The target was an Hsp20/alpha crystallin family protein from Methanoculleus: MEPTVEIYTTDNDVTVAADLPGFEEHEIRLLFINGTLTIIAGESQVASIDLPPVDPDSMESRYRHGVLEVRFSRGRPIRID

The starting antibody Fv had heavy (H:) and light (L:) chains, each numbered sequentially: VH: EVQLVESGGGLVQPGGSLRLSCAASGFTLSKYNIHWVRQAPGKGLEWVAYINTGNGNTYYADSVKGRFTISADTSKNTAYLQMNSLRAEDTAVYYCAREVRAIAGPAPEFDYWGQGTLVTVSS VL: DIQMTQSPSSLSASVGDRVTITCRASQSVSKYLAWYQQKPGKAPKLLIYSTSILQSGVPSRFSGSRSGTDFTLTISSLQPEDFATYYCQQLSGNNTFTFGQGTKVEIK

Every structure and binding outcome here came from computational prediction, not from measurement at the bench.

## Variant 1

The first swaps were H:K31S, H:A102E and L:S56R. H:Lys31 had rested against target Asp57, while H:Ala102 grazed target Leu30 and Leu31, and L:Ser56 grazed target Asn34. The variant underperformed badly in silico, with no reliable placement on the target. Putting a charged glutamate beside two leucines may have been costly.

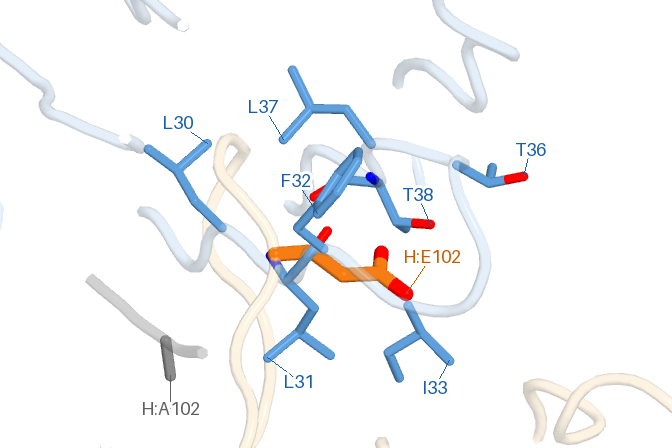
H:A102E is overlaid on the reference pose near target Leu30 and Leu31, with the old side chain gray, the new one orange and target residues blue. Only one of the repeated predictions is pictured each time, with dashes for its possible hydrogen bonds; the text counts only contacts that most of the models share.

## Variant 2

Next came H:N57D, H:R101P and L:Q55L. In CDR-H3, H:Arg101 had paired backbones with target Phe32 and hydrogen-bonded to the target backbone at Pro56, Asp57 and Met59. The other two positions made little or no contact. The swaps were predicted to diminish binding, and the pose became uncertain. Proline lacks both a backbone NH and arginine's reach, which plausibly undermined those bonds.

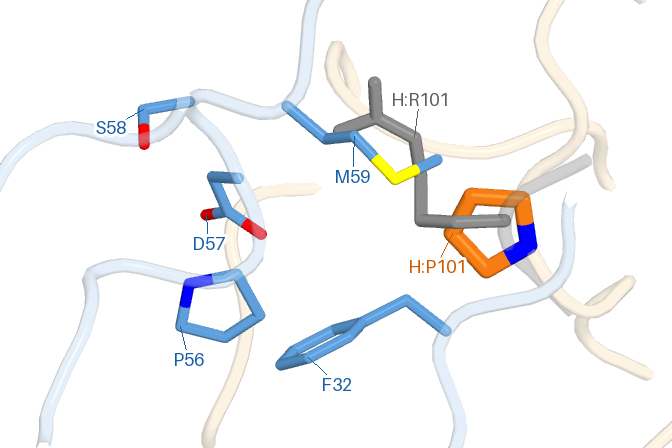
H:R101P is overlaid on the reference pose beside target Phe32 and Pro56 through Met59.

## Variant 3

H:N57D returned with two CDR-L2 swaps, L:S52R and L:I53V. Only L:Ile53 had a steady partner, target Gln45. This variant outperformed the start in silico and became the reference. H:Asp57 stayed out of contact, L:Arg52 brushed target Glu43, and L:Val53 only grazed Gln45. A positive charge near the glutamate may have helped, but such faint contacts did not explain the gain.

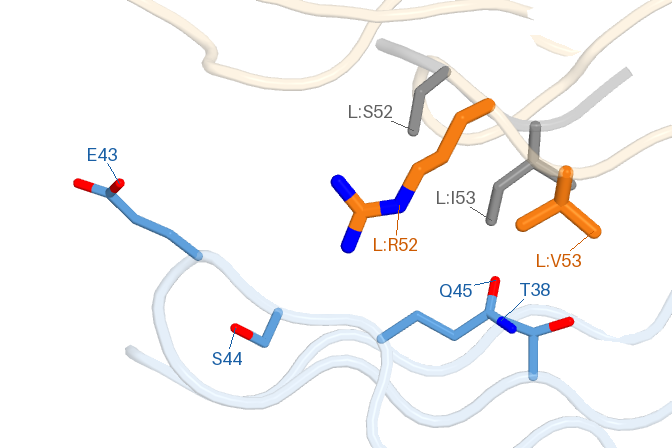
L:I53V and L:S52R appear with target Thr38, Glu43, Ser44 and Gln45.

## Variant 4

H:A107G, L:Y49F and L:S50A each trimmed a side chain. H:Ala107 had skimmed target Arg29 and Leu31. Framework residue L:Tyr49 had covered target Leu31 and Ile33 and hydrogen-bonded to Thr38, while L:Ser50 bonded to target Arg29. Binding was predicted to be much weaker, and no dependable pose emerged. Removing two hydrogen-bonding hydroxyls at once was a likely cause.

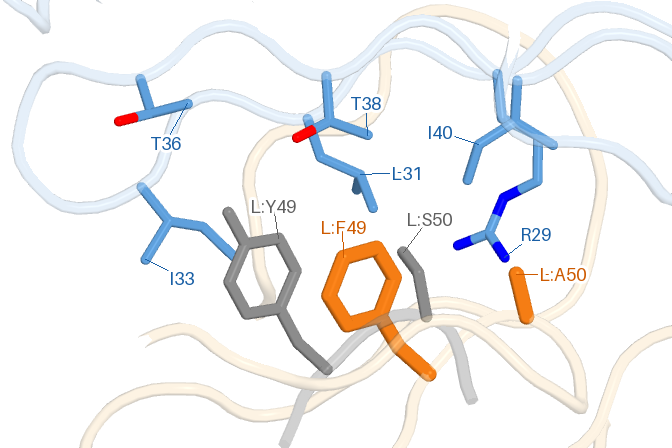
L:Y49F and L:S50A appear with target Arg29, Leu31, Ile33 and Thr38.

## Variant 5

H:R101D, H:E109Q and H:Y112F all fell in CDR-H3. H:Arg101 had held the target backbone, H:Glu109 had formed a salt bridge with target Arg29, and H:Tyr112 had just reached target Asn34. The combination was computed to be strongly unfavorable, leaving the binding mode unresolved. The new aspartate may have repelled target Asp57, and neutral glutamine could not keep the salt bridge.

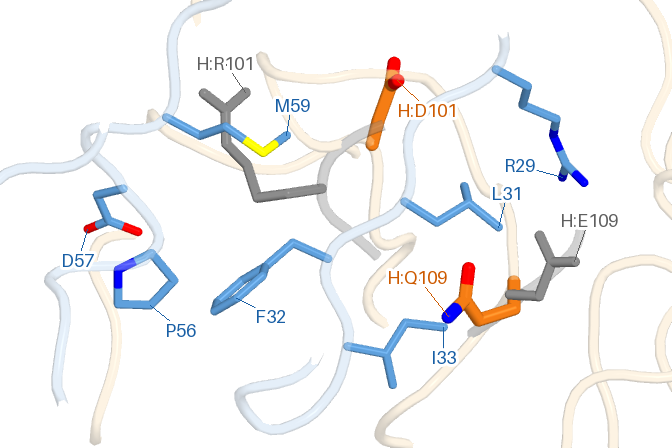
H:R101D and H:E109Q are superimposed on the reference pose near target Arg29, Phe32 and Asp57.

## Variant 6

This variant paired H:A104P in CDR-H3 with L:Y32I in CDR-L1. H:Ala104 had no lasting contact, whereas L:Tyr32 had lain against target Arg29 and Ile40 and bonded to the Gly42 backbone. The modelled interface improved greatly, and both swaps entered the reference.

H:Pro104 and L:Ile32 now both pressed against target Arg29. Elsewhere, H:Lys31 gained a salt bridge to target Asp55 and H:Arg101 gained one to target Asp57, which lost its hydrogen bonds with H:Thr28 and H:Tyr32. Proline may have stiffened the loop while adding contact, though neither swap was tested alone.

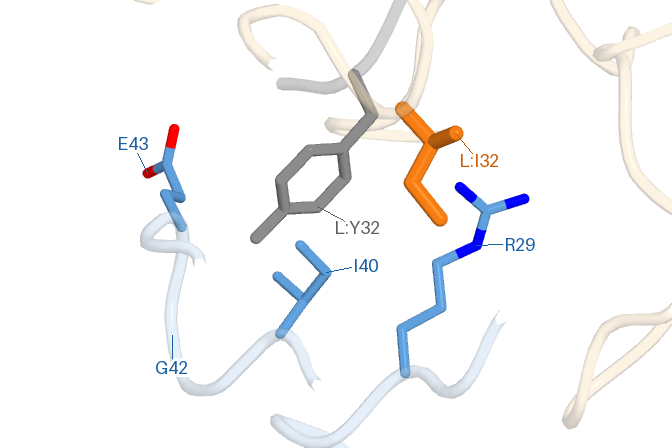
L:Y32I is shown with target Arg29, Ile40, Gly42 and Glu43.

## Variant 7

H:R101M, H:E109D and L:R52S altered residues that by now formed salt bridges with target Asp57, Arg29 and Glu43, respectively. The set was predicted to diminish binding sharply, and the antibody could not be placed with confidence. Removing two charges and shortening the reach of a third probably weakened several attachment points together.

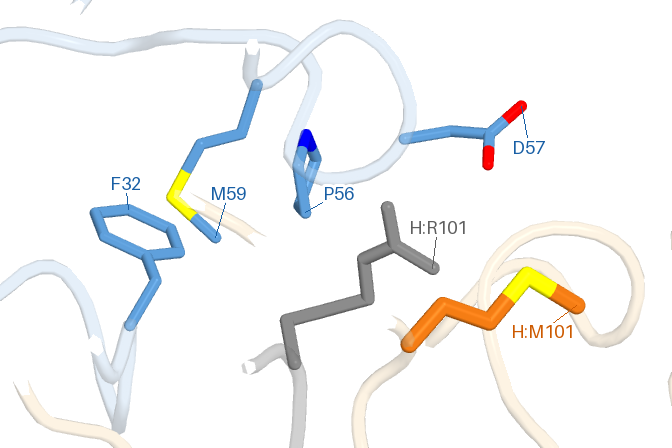
H:R101M is overlaid on the reference pose near target Phe32, Pro56, Asp57 and Met59.

## Variant 8

H:V100W and L:Y49W were combined with H:E109D. H:Val100 and L:Tyr49 had shared target Ile33, and H:Glu109 had paired with target Arg29. In silico, the variant underperformed by a wide margin and gave no trustworthy pose. Two tryptophans may have overcrowded one small hydrophobic patch, and aspartate may have fallen short of the arginine.

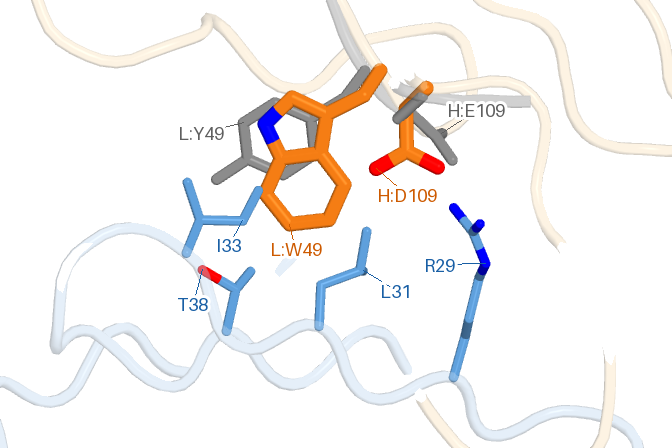
L:Y49W and H:E109D are drawn on the reference pose with target Arg29, Leu31, Ile33 and Thr38.

## Variant 9

H:V100I, L:S50F and L:V53I each added bulk. H:Val100 had touched target Ile33 and L:Val53 target Gln45, while L:Ser50 had bonded to target Arg29 and leaned on Ile40. The modelled interface deteriorated severely.

H:Ile100 and L:Phe50 both reached target Leu31, but the serine's hydrogen bond was gone and L:Ile53 made only glancing contact. The salt bridges to target Asp55 and Asp57 also disappeared, though new hydrogen bonds formed elsewhere. Extra packing apparently did not compensate for the disturbed polar contacts.

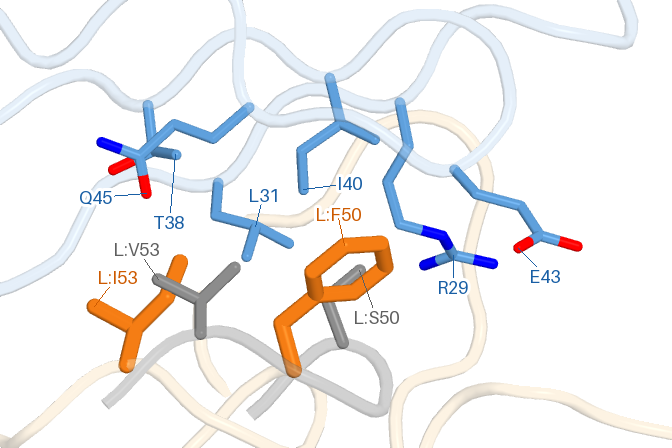
L:S50F and L:V53I appear with target Arg29, Leu31, Ile40 and Gln45.

## Variant 10

The swaps here were H:S30R, H:R101A and L:V53A. H:Ser30 had brushed target Asp57, H:Arg101 had engaged target Phe32, Pro56 and Asp57, and L:Val53 had rested on target Gln45. The variant was predicted to bind far more weakly, in no well-defined orientation. Losing the side chain of H:Arg101 was a likely cause, and an arginine added in CDR-H1 did not rescue the design.

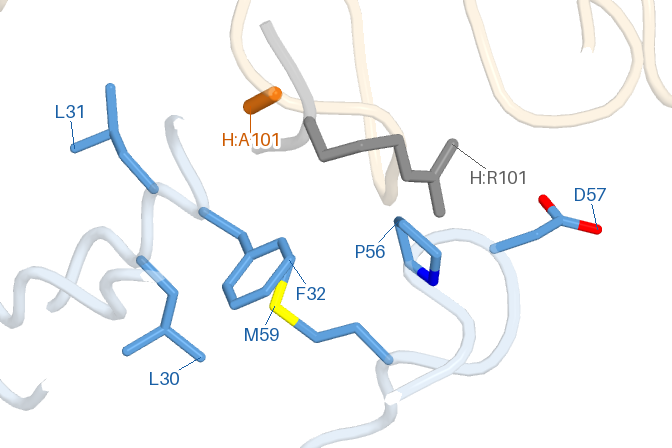
H:R101A is superimposed on the reference pose beside target Phe32, Pro56, Asp57 and Met59.

## Variant 11

H:Y112F came with L:V53P. H:Tyr112 had been hydrogen-bonded to target Asn34, and L:Val53 had sat against target Gln45. The pair was computed to be unfavorable. H:Phe112 made no steady contact and L:Pro53 scarcely reached Gln45. L:Ser50 also lost its packing against target Ile40, as did H:Lys31 against target Asp55. Proline may have distorted CDR-L2, although its effect was not isolated.

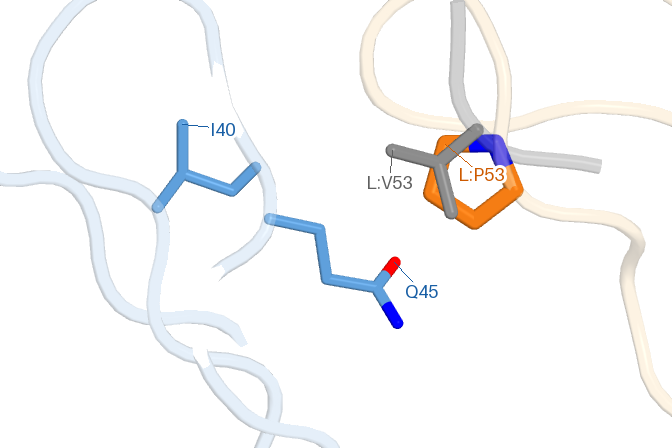
L:V53P is shown with target Ile40 and Gln45.

## Variant 12

Then came H:I103V, L:I32F and L:V53I. H:Ile103 had paired backbones with target Leu30 and nestled against Leu30, Met59 and Glu60. L:Ile32 and L:Val53 had touched target Arg29 and Gln45, respectively. The variant greatly underperformed the reference in silico.

H:Val103 kept Leu30 but lost Met59 and Glu60, suggesting that isoleucine's extra carbon mattered. L:Phe32 added contact with target Ile40 and L:Ile53 retained Gln45, while the salt bridges to target Asp55 and Asp57 gave way to the starting design's CDR-H1 hydrogen bonds.

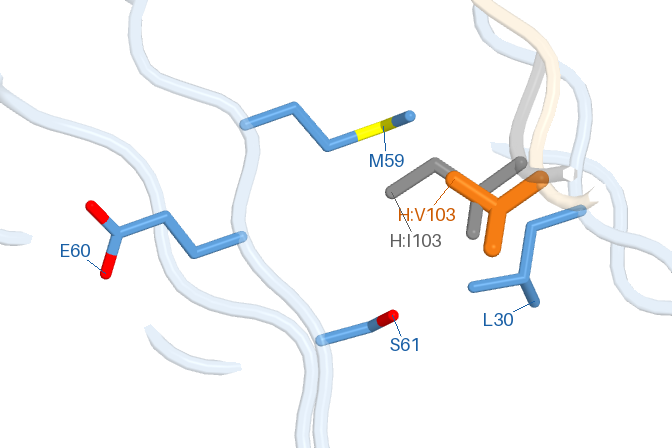
H:I103V appears with target Leu30, Met59, Glu60 and Ser61.

## Variant 13

This round brought H:S30T, L:Y49H and L:S50R. H:Ser30 had skimmed target Asp57, L:Tyr49 had met target Leu31, Ile33 and Thr38, and L:Ser50 had contacted target Arg29 and Ile40. The swaps were predicted to diminish binding drastically, and no credible complex emerged. An arginine beside Arg29 probably brought crowding and repulsion, while histidine offered less hydrophobic surface than tyrosine.

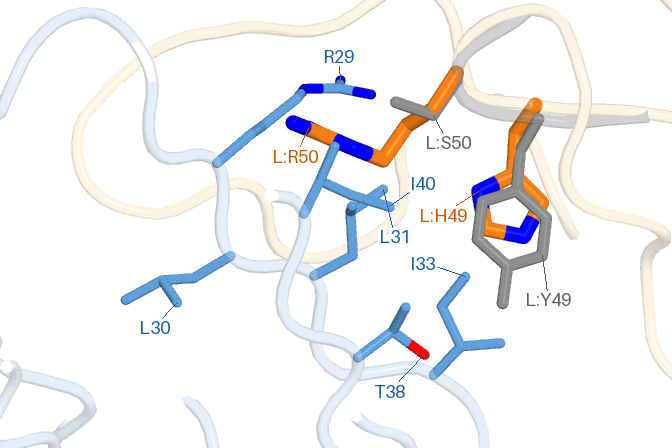
L:S50R and L:Y49H are overlaid on the reference pose near target Arg29, Leu31, Ile33 and Ile40.

## Variant 14

H:I103L, H:Y112R and L:V53H followed. H:Ile103 had fitted against target Leu30, Met59 and Glu60, with H:Tyr112 at target Asn34 and L:Val53 at target Gln45. The result was computed to be highly unfavorable, and its pose was unreliable. Leucine's different branching may have fitted poorly, but the other swaps could equally have been responsible.

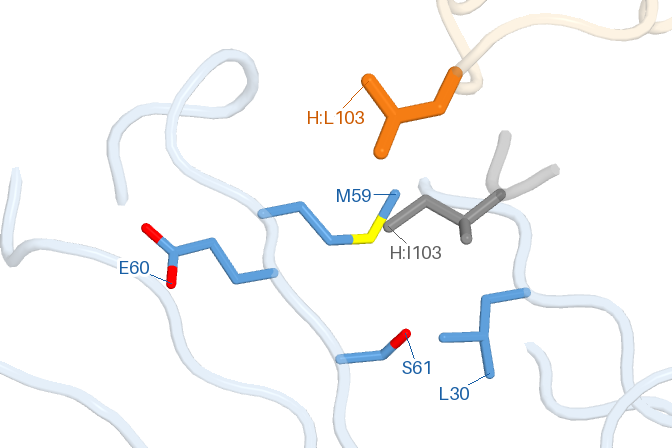
H:I103L is drawn on the reference pose with target Leu30, Met59, Glu60 and Ser61.

## Variant 15

H:V100L, L:I32F and L:R52K kept each residue's broad chemistry. The originals had contacted target Ile33, Arg29 and Glu43, respectively. Much weaker binding was predicted, without a settled pose. The larger hydrophobic groups may have fitted badly, and lysine may not have matched arginine's hold on both the backbone and side chain of Glu43.

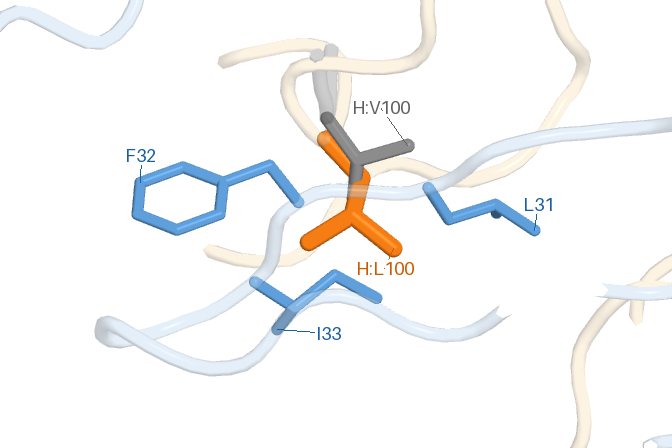
H:V100L is overlaid on the reference pose beside target Leu31, Phe32 and Ile33.

## Variant 16

L:I32T, L:Y49D and L:R52Y changed only the light chain. L:Ile32 had touched target Arg29, L:Tyr49 had spanned target Leu31, Ile33 and Thr38, and L:Arg52 had held target Glu43. The modelled interface deteriorated markedly.

L:Thr32 still met Arg29, but L:Asp49 kept only Ile33 and L:Tyr52 hardly reached Glu43. The likely costs were a lost salt bridge and a short, charged group where an aromatic ring had covered hydrophobic surface.

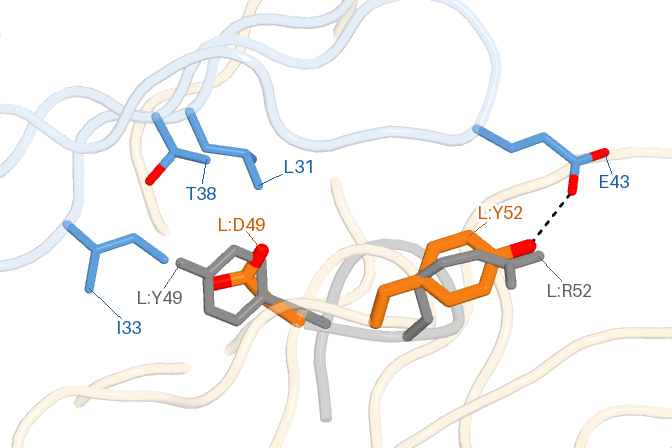
L:Y49D and L:R52Y appear with target Leu31, Ile33, Thr38 and Glu43.

## Variant 17

H:T28A, H:Y32R and H:Y112S changed only the heavy chain. In CDR-H1, H:Thr28 had no steady partner by this point and H:Tyr32 merely grazed target Pro56. H:Tyr112 had bonded to target Asn34. The variant was predicted to bind more tightly and became the reference.

H:Arg32 formed a salt bridge with target Asp57, while H:Ala28 and H:Ser112 made no lasting contact. H:Arg101 traded its own bridge to Asp57 for packing and a hydrogen bond at target Met59, and H:Lys31 let go of target Asp55. Sharing this region between two arginines may have produced the gain, and the Asn34 bond appeared dispensable.

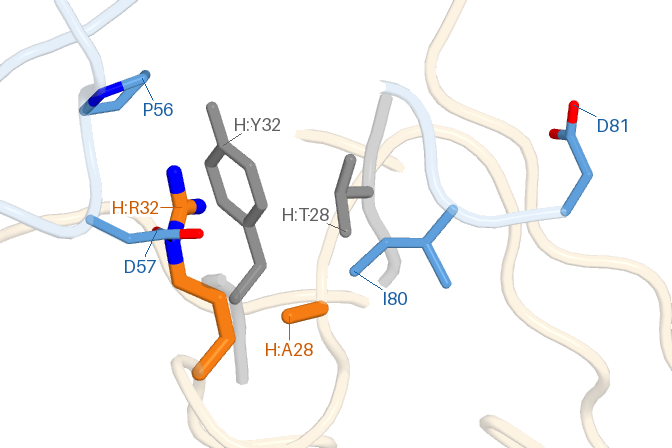
H:Y32R and H:T28A are shown with target Pro56, Asp57, Ile80 and Asp81.

## Variant 18

H:K31N was paired with H:V100F. H:Lys31 had leaned on target Asp57, and H:Val100 on target Ile33. The pair underperformed heavily in silico. H:Phe100 still touched Ile33, but the antibody shifted and H:Asn31 only brushed Asp57. H:Arg32 lost its salt bridge, H:Arg101 its bond to target Met59, and H:Ile103 its packing against target Leu30. The bulky ring may have levered CDR-H3 out of position.

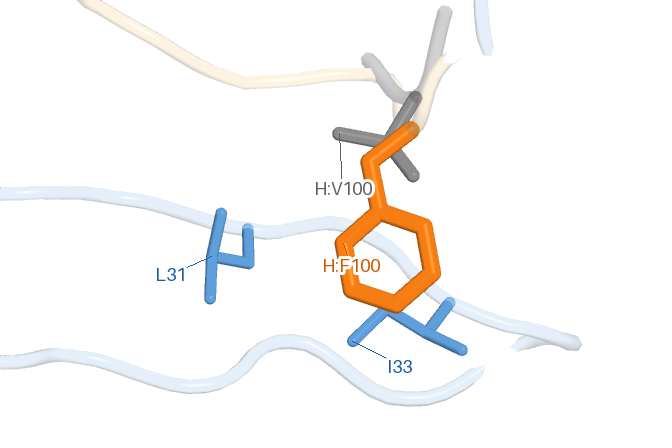
H:V100F appears with target Leu31 and Ile33.

## What the predictions favored

The best design was variant 17, which far outperformed the start in silico. It carried H:T28A, H:Y32R, H:N57D, H:A104P, H:Y112S, L:Y32I, L:S52R and L:I53V.

Its sequence was: VH: EVQLVESGGGLVQPGGSLRLSCAASGFALSKRNIHWVRQAPGKGLEWVAYINTGNGDTYYADSVKGRFTISADTSKNTAYLQMNSLRAEDTAVYYCAREVRAIPGPAPEFDSWGQGTLVTVSS VL: DIQMTQSPSSLSASVGDRVTITCRASQSVSKILAWYQQKPGKAPKLLIYSTRVLQSGVPSRFSGSRSGTDFTLTISSLQPEDFATYYCQQLSGNNTFTFGQGTKVEIK

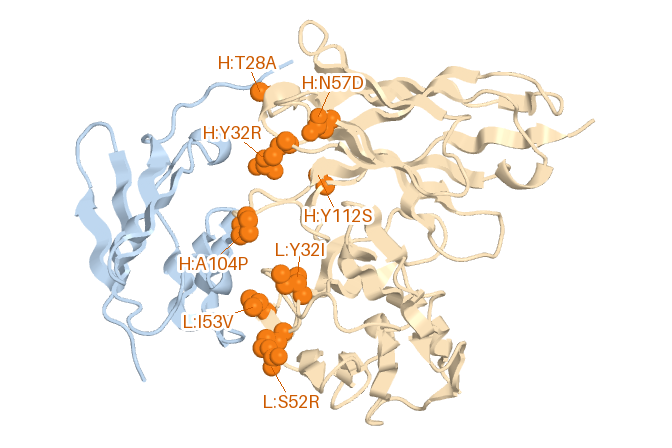
The whole final complex shows the target in pale blue, the binder in pale orange and the side chains that differ from the start as orange spheres.

Because swaps always came in groups, the preferences at single positions remained inferences. The predictions favored a CDR-H3 that paired backbones with the target strand at Leu30 and Phe32, using a long, hydrogen-bonding H:Arg101 and a hydrophobic H:Ile103 to reach target Met59. The patch at target Leu31 and Ile33 suited a compact H:Val100 and an aromatic L:Tyr49, which also bonded to target Thr38.

Around this core, the predictions favored complementary charges. Target Arg29 took an acidic H:Glu109, a small polar L:Ser50 and packing from H:Pro104 and L:Ile32. Target Asp57 took the basic H:Arg32 with H:Lys31 alongside, and target Glu43 took L:Arg52 and L:Arg66 with L:Lys31 alongside. A small L:Val53 sufficed against target Gln45.

The changes to avoid, by these predictions, were replacing H:Arg101, shortening or reshaping H:Ile103, shortening or neutralizing H:Glu109, enlarging H:Val100 or L:Ser50, and placing acidic groups against the hydrophobic strand.